# Tuning a minibinder against a Planctomycetota ATPase domain protein

A tryptophan sits on one helix of the target, offering a broad aromatic face and a ring NH that can donate a hydrogen bond. The target is a histidine kinase/HSP90-like ATPase domain-containing protein from a Planctomycetota bacterium, and the binder is a helical miniprotein of 89 residues. Nothing here is measured in the laboratory: structures and binding effects alike are computed predictions.

Target sequence, possibly one domain of the protein: MSWKAAFRAPAQEQALPELRRRVQERLRGEGAPAAVVDNAGLLISELTHNAVAATAGGREVRVEAEGTARGVRLQVECDANRDLVGLVRALEASGVLPSPESERGRGLWLILNLSEDLQVQRGENGLVRVSLIVKGEQA

Starting binder: MSEEEREEAKKKMKILYAMFKAYFLDPLDEIIEELKEEGDPEAEDVEELRRIALEGFIEFLRGQFKANFPRLTDEEFEEIIREVQEEVN

This is the structural model for those sequences.
């Protein structure tokens, strides 16, 4: 059965657990298998963390979830930083600038391993959108 | 490394590079262009930041891909990342 839901939260780390919970509750309510709900939660955590790190201050992170014939589609979108101060902070937080304690590598591999058809798009106004299909079983 | 492993590595590298480009390189390029249009010499400082960030990201990719593809050599990594940059940029 086809369905679509949209969720948003302030682009702040402390808002992300509730955002993840709301998405997972909706997936359960639509009858998604437990493995899909669990994988979606992990994907949402990693994708929204990346988006918050990359998002201009005072903006939102937005999640869309959709039931499709191929499974649950997730989309995470944000208004990426367009000012220098924000970009420097995001680069430092991402671990791209030298940091021996960066953990972001494991999260990126999680994204790659738990998703299918992962796509990245950037629009005219700095809108960045990452979309994927949630895997139901481990690859 | 096998042809199949190489294609898998390249596909994954493309996705990660595209994310980095969308979140960081493209907005840095927009700032650089704006500064150049204004004649602002700070453009050179932002170009240097872009170079450092890209180099850091490539080194991050090298570590991740060598760990996840044990048969990947440095030479193969350099070939694949070059192809990815040409295809995504």
């Amino acid at each position: 059965m086809s369905w679509k839901a949209a969720f948003r939260a302030p682009a702040q780390e402390q808002a992300l657990p509730e955002l993840r919970r709301r998405v997972q509750e909706r997936l359960r309510g639509e009858g998604a298998p437990a493995a899909v709900v669990d994988n979606a939660g992990l994907l949402i955590s990693e994708l929204t963390h990346n988006a918050v790190a990359a998002t201009a201050g005072g903006r939102e992170v937005r999640v869309e979830a959709e039931g499709t014939a191929r499974g649950v589609r997730l989309q995470v979108e944000c208004d990426a930083n367009r000012d220098l101060v924000g970009l420097v902070r995001a680069l430092e937080a991402s671990g791209v600038l030298p940091s021996p304690e960066s953990e972001r590598g494991r999260g990126l591999w999680l994204i790659l391993n738990l998703s299918e058809d992962l796509q990245v798009q950037r629009g005219e106004n700095g809108l960045v959108r990452v979309s994927l299909i949630v895997k139901g079983e481990q690859a | 490394m096998s042809e199949e492993e190489r294609e898998e590595a390249k596909k994954k590298m493309k996705i990660l590079y595209a994310m980095f480009k969308a979140y960081f390189l493209d907005p840095l390029d927009e700032i650089i262009e704006e500064l150049k249009e204004e004649g602002d010499p700070e453009a050179e400082d932002v170009e240097e930041l872009r170079r450092i960030a890209l180099e850091g990201f490539i080194e991050f990719l090298r570590g991740q891909f060598k760990a996840n593809f044990p048969r990947l050599t440095d030479e193969e990594f350099e070939e694949i990342i070059r192809e990815v940059q040409e295809e995504v940029n």

That tryptophan, Trp109, is surrounded by the binder's Lys12, Gln64, Phe65, Asn68 and Phe69. From there, binder helix 1 runs past the target's Leu108 and Leu112, along strands carrying Val120, Arg122 and Val128, and on to Leu87 and Leu84. Binder helix 2 covers the target's Leu84, Leu91, Val96 and Gly105.

Each step mutates the template, meaning the best design so far, and is judged against it.

## Step 1: Y23M

With Y23M in helix 1, predicted binding is weaker. The binder's Tyr23 packs against the target's Ala54, Cys78 and Val128, whereas methionine meets only Asn50. Next door, binder Ala22 loses its backbone hydrogen bond to Arg122 and its contact with Val128. A flexible chain probably fills this pocket less well than a flat ring, and the template keeps tyrosine.

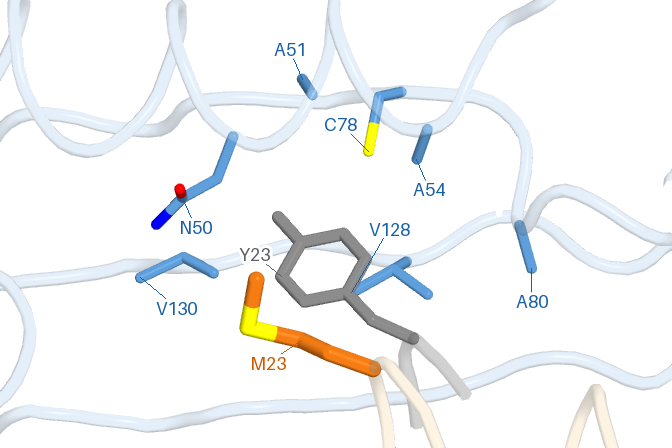
Y23M near target Asn50, Ala54, Cys78 and Val128, with the old side chain gray, the new one orange and target residues blue. Here and below, any dashes link polar atoms that lie close in one sampled model; some don't hold up in repeat predictions, and the text doesn't count them.

## Step 2: F65Y

F65Y, in helix 2, underperforms in silico and is dropped. Phe65 rests on the target's Trp109, but tyrosine finds no steady partner. Helix 1 contacts also shift: binder Leu16 and Met19 gain hydrophobic neighbors, while Ala22 loses its hydrogen bond and Tyr23 leaves target Ala54. The added hydroxyl may be hard to accommodate beside the tryptophan.

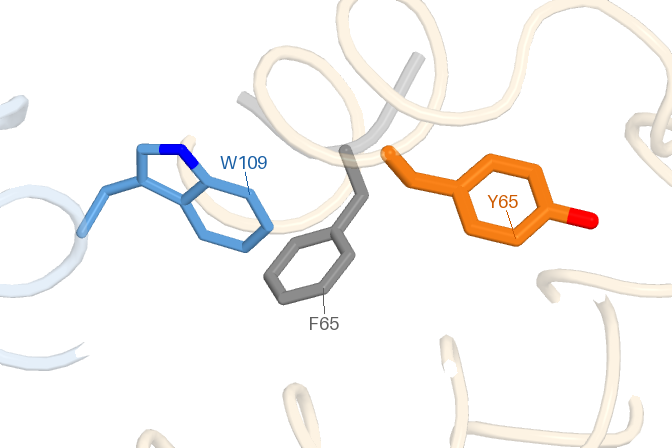
F65Y beside target Trp109.

## Step 3: L16D

Predicted binding is far weaker with L16D. In the template, Leu16 of helix 1 lies against the target's Leu108 and Leu112; with aspartate, the binder cannot be placed reliably at all. Burying a carboxylate between leucines would strip away its water and offer no compensating partner, a likely reason for the loss. Leucine stays.

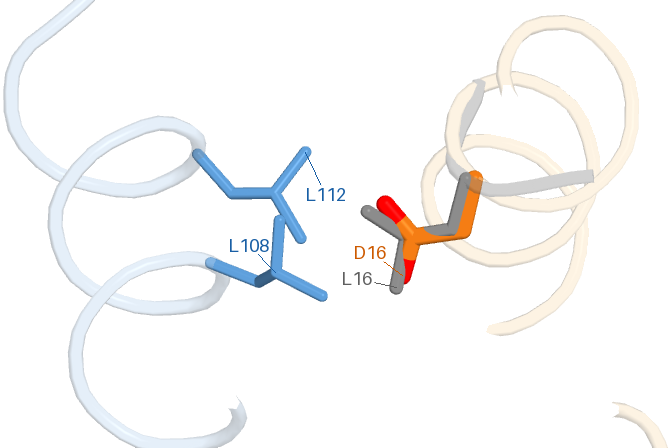
L16D laid onto the earlier design's pose, with target Leu108 and Leu112.

## Step 4: K12Q + F24M

Together, K12Q + F24M underperform badly in silico, and neither is kept. Both lie in helix 1, where Lys12 leans on the target's Trp109 and Leu112, and Phe24 on its Ala90 and Leu91. The variant has no dependable modelled arrangement. Shortening the lysine or removing the ring could each cost packing, but this pair cannot tell us which matters.

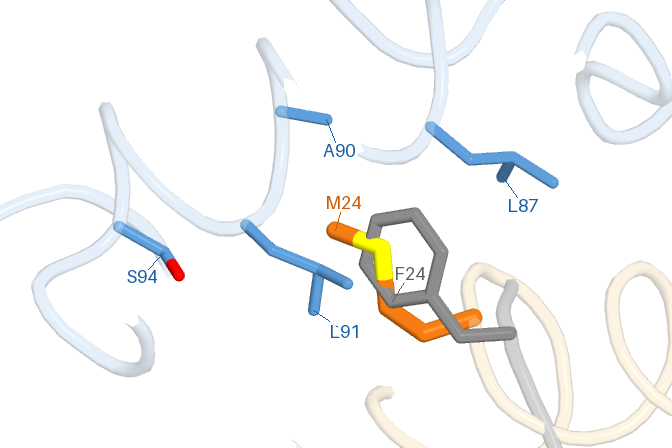
F24M with target Leu87, Ala90, Leu91 and Ser94.

## Step 5: I52W

I52W makes predicted binding stronger. Ile52, in helix 2, only grazes Leu97 on a target loop, while tryptophan packs against it. The larger ring plausibly spans a gap that isoleucine leaves open, covering more nonpolar surface. The I52W design becomes the template.

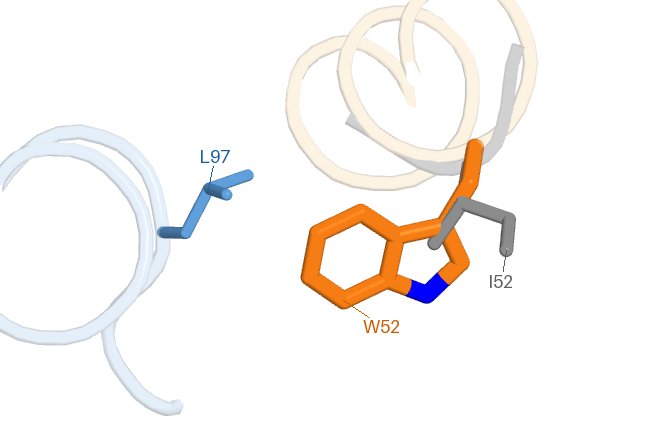
I52W beside target Leu97.

## Step 6: Y23F + A53I

The pair Y23F + A53I gives much weaker predicted binding. In helix 1, Phe23 keeps the target's Val128 but trades Ala54 and Cys78 for Asn50 and Val130. In helix 2, Ile53 adds target Leu97 to the alanine's contact with Leu91. Binder Leu16 and Met19 gain contacts, but Lys12 loses Trp109 and a hydrogen bond to Asn113, and Ala18 leaves Val120.

The missing hydroxyl, the added bulk or both could be displacing the binder. Neither mutation is carried forward.

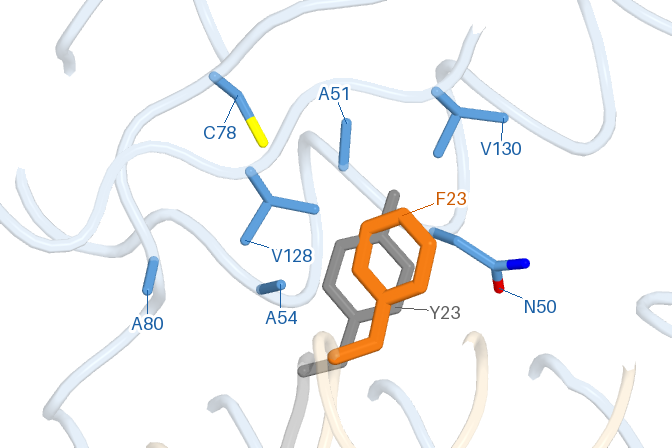
Y23F among target Asn50, Ala54, Cys78, Val128 and Val130.

## Step 7: F57Y

F57Y leaves predicted binding about the same. Phe57 of helix 2 packs on the target's Val96, while tyrosine only brushes Val96 and Leu108. The hydrogen bond from binder Lys12 to Asn113 also disappears, suggesting that it contributes little. With nothing gained, the template retains phenylalanine.

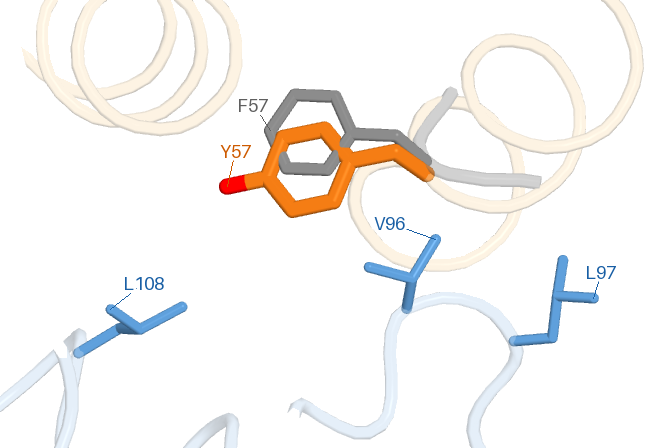
F57Y near target Val96, Leu97 and Leu108.

## Step 8: E42Y

The E42Y variant underperforms the template in silico and is set aside. Glu42, in helix 2, hardly reaches the target's Leu84, and tyrosine makes firm contact with it. Elsewhere, binder Pro27 comes away from Arg122 and Lys12 loses its bond to Asn113. These changes do not clearly explain the result, but they show that a new hydrophobic contact need not improve the whole design.

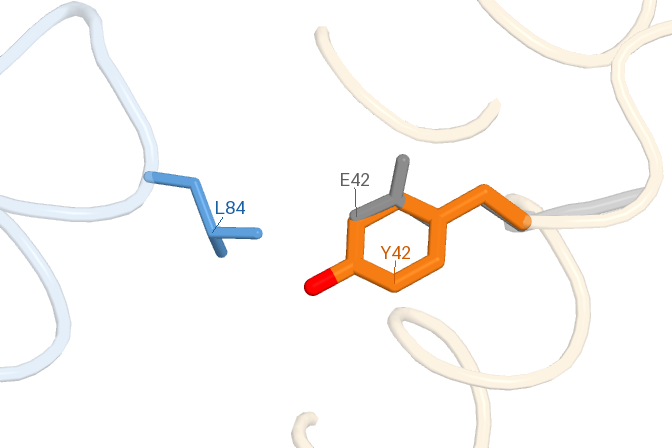
E42Y beside target Leu84.

## Step 9: F24Y

Predicted binding is stronger with F24Y. This helix 1 ring keeps its contact with the target's Leu91 and now meets Ala54 in place of Ala90. Tyrosine preserves the aromatic surface while reaching a little farther, which may seat it better between these target helices; no new hydrogen bond is evident. The template now carries I52W + F24Y.

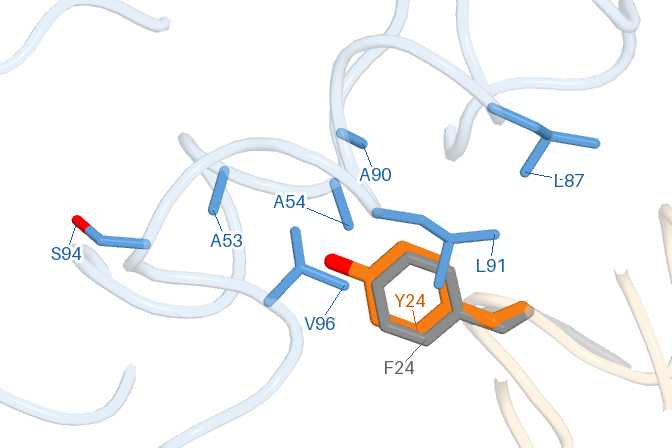
F24Y among target Ala54, Leu87, Ala90, Leu91 and Val96.

## Step 10: F60Y

F60Y sharply weakens predicted binding. Like Phe60, the new helix 2 tyrosine packs on the target's Gly105 and Leu108, and it adds a contact with Pro98 and a hydrogen bond to the Gly105 backbone. However, binder Gln64 loses both its packing and its hydrogen bond with Trp109, and Ala18 leaves Val120. Making room for the hydroxyl seems to cost more than its bond returns, so Phe60 stays.

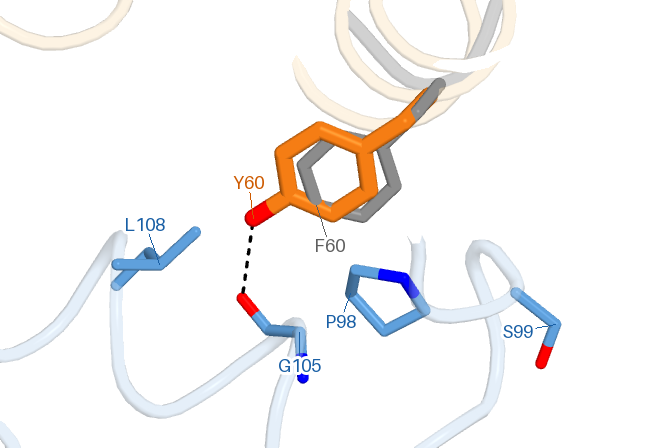
F60Y with target Pro98, Ser99, Gly105 and Leu108.

## Step 11: A22S

A22S falls far below the template in silico and is discarded. Serine preserves both interactions of this helix 1 alanine: the backbone hydrogen bond to the target's Arg122 and packing on Val128. Only the contact between binder Ala18 and Val120 is lost, which hardly accounts for so large an effect. Serine's polarity against a valine, or its lower helix propensity, may contribute.

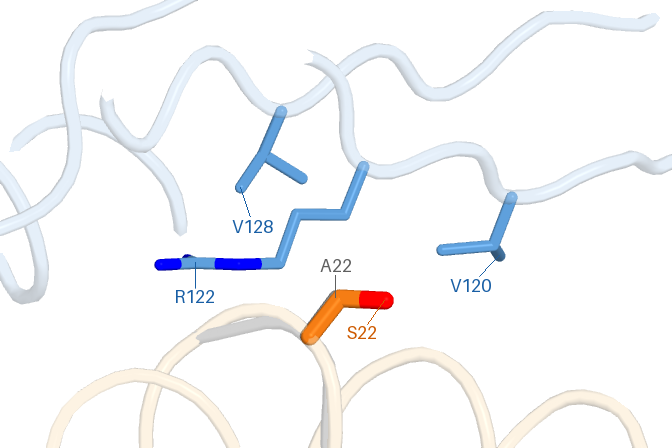
A22S near target Val120, Arg122 and Val128.

## Step 12: Y23W

With Y23W, predicted binding is again far weaker. The binder's Tyr23 sits against the target's Ala51, Ala54, Cys78 and Val128. Tryptophan keeps only Val128 and reaches instead to Leu47, Asn50, Leu108 and Ile111. Binder Leu16 and Met19 gain contacts, while Ala18, Tyr24 and Ile31 lose some.

Methionine, phenylalanine and tryptophan all give up Ala54 and Cys78 and meet Asn50. This suggests a pocket suited to tyrosine's particular shape, and Tyr23 remains.

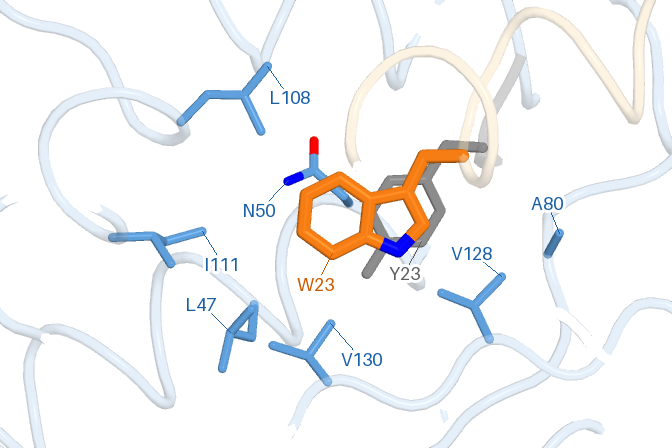
Y23W among target Leu47, Asn50, Leu108, Ile111 and Val128.

## Step 13: I15N + D26E

Combining I15N + D26E in helix 1 greatly weakens predicted binding. Asn15 keeps the target's Leu118 but loses the isoleucine's contact with Leu112. Glu26 still packs on Arg122 and adds a salt bridge to it. Meanwhile, binder Ala22 loses its hydrogen bond to that arginine, and Tyr23 moves from Ala54 and Cys78 to Asn50 and Val130.

A polar amide among leucines is a plausible cause, though the two effects cannot be separated. The template takes neither mutation.

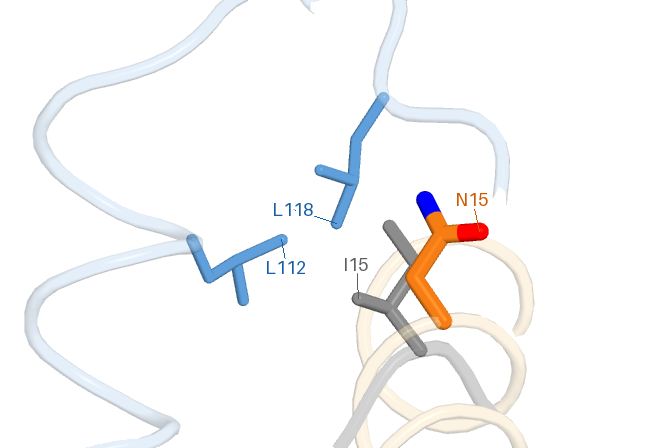
I15N beside target Leu112 and Leu118.

## Step 14: M19A

M19A underperforms by a wide margin in silico, so methionine is retained. In the template, Met19 of helix 1 makes only glancing contact with the target's Asn50 and Val120, yet the alanine variant yields no trustworthy complex. Those light contacts do not explain the loss. Methionine may fill space or support neighboring binder side chains.

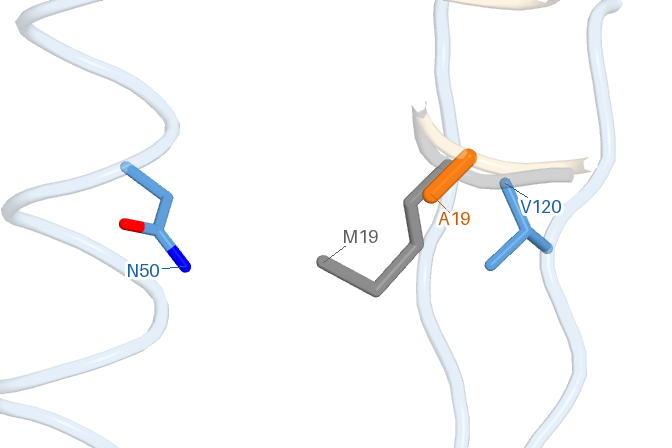
M19A near target Asn50 and Val120.

## Step 15: M19H + P27Y

For M19H + P27Y, predicted binding is much weaker, and both mutations are dropped. Histidine puts a rigid, polar ring where Met19 skims the target's Asn50 and Val120. Tyrosine adds bulk farther along helix 1, where Pro27 fits against Leu87 and Arg122. The binder's placement is again uncertain. Since M19A is damaging alone, losing methionine might be enough, leaving the effect of P27Y unknown.

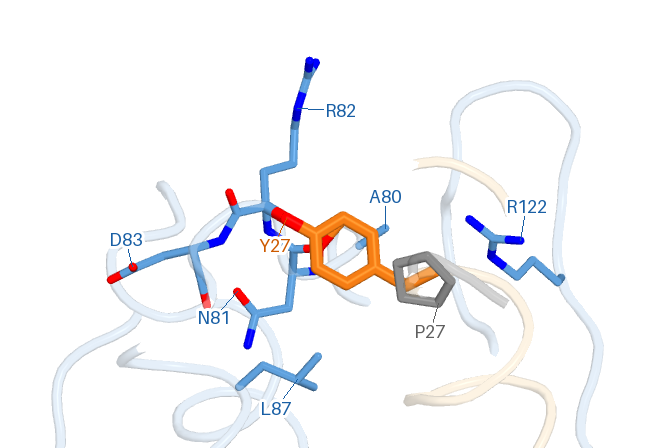
P27Y near target Asn81, Asp83, Leu87 and Arg122.

## Step 16: N68S

N68S brings a large drop in predicted binding and is not kept. Asn68 of helix 2 packs against the target's Trp109, and so does serine, so the contacts give no explanation. The shorter side chain might cover the ring less fully or support the end of the helix less well.

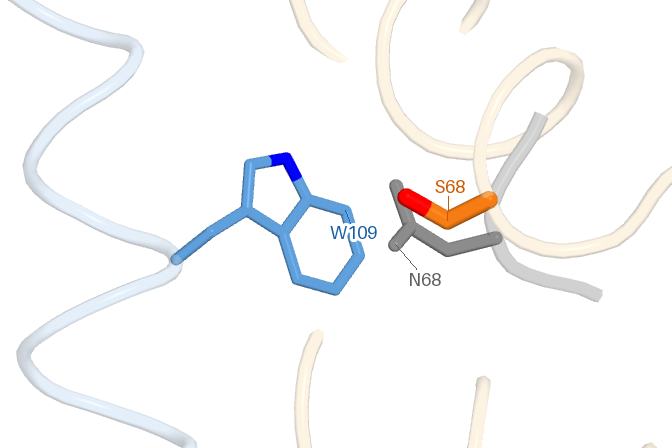
N68S beside target Trp109.

## Step 17: E8D + D74E

The E8D + D74E variant outperforms the template in silico and replaces it. Neither position 8, in helix 1, nor position 74, in helix 3, holds a steady contact with the target before or after. Both mutations preserve negative charge and alter side-chain length. Any benefit is presumably indirect, perhaps through the binder's own fold, and cannot be assigned to either one.

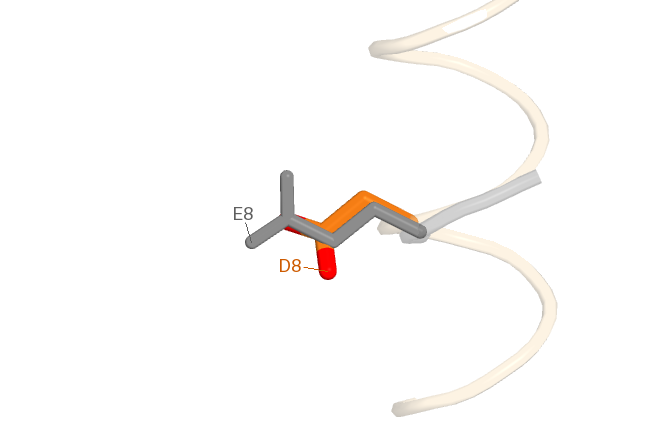
E8D, with no target residue close enough to be drawn.

## The resulting design

The best design carries E8D + F24Y + I52W + D74E. It far outperforms the starting binder in silico, and its interface is modelled with confidence.

Final binder: MSEEEREDAKKKMKILYAMFKAYYLDPLDEIIEELKEEGDPEAEDVEELRRWALEGFIEFLRGQFKANFPRLTEEEFEEIIREVQEEVN

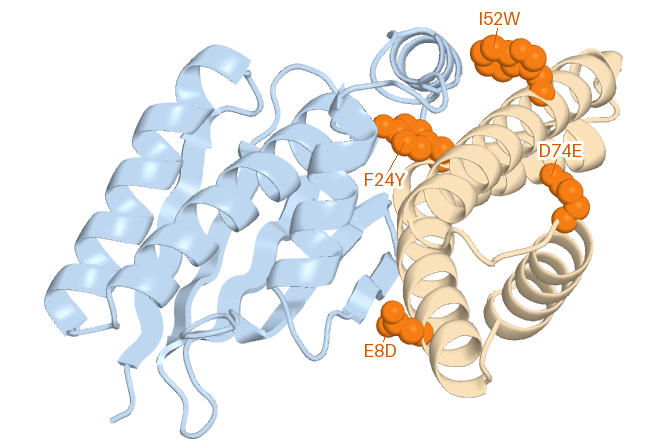
The whole final complex, with the target pale blue, the binder pale orange and side chains that differ from the start as orange spheres.

## What this target wants from a binder

The predictions favor a largely hydrophobic face on binder helix 1. Ile15 and Leu16 cover the target's Leu108, Leu112 and Leu118, a small Ala22 lies against Val128, and Tyr23 fills the pocket by Ala54 and Cys78. Met19 is worth keeping despite its sparse contacts. Target Arg122 takes a backbone hydrogen bond from binder Ala22 and a salt bridge from Glu30, although Glu30 itself is untested.

Around the target's Trp109, the predictions favor keeping binder Phe60, Gln64, Phe65 and Asn68. The modelled gains at the interface come near the target's Leu91 and Leu97, from tyrosine at binder position 24 and tryptophan at 52.

The predictions argue against charge at binder position 16, serine at 22 or 68, alanine at 19, tyrosine at 42 and the replacements tried for Tyr23. Adding a hydroxyl to phenylalanine depends on the setting: it is favored at 24, neutral at 57 and disfavored at 60 and 65. Above all, the predictions favor mutations that add contact while leaving the surrounding packing in place.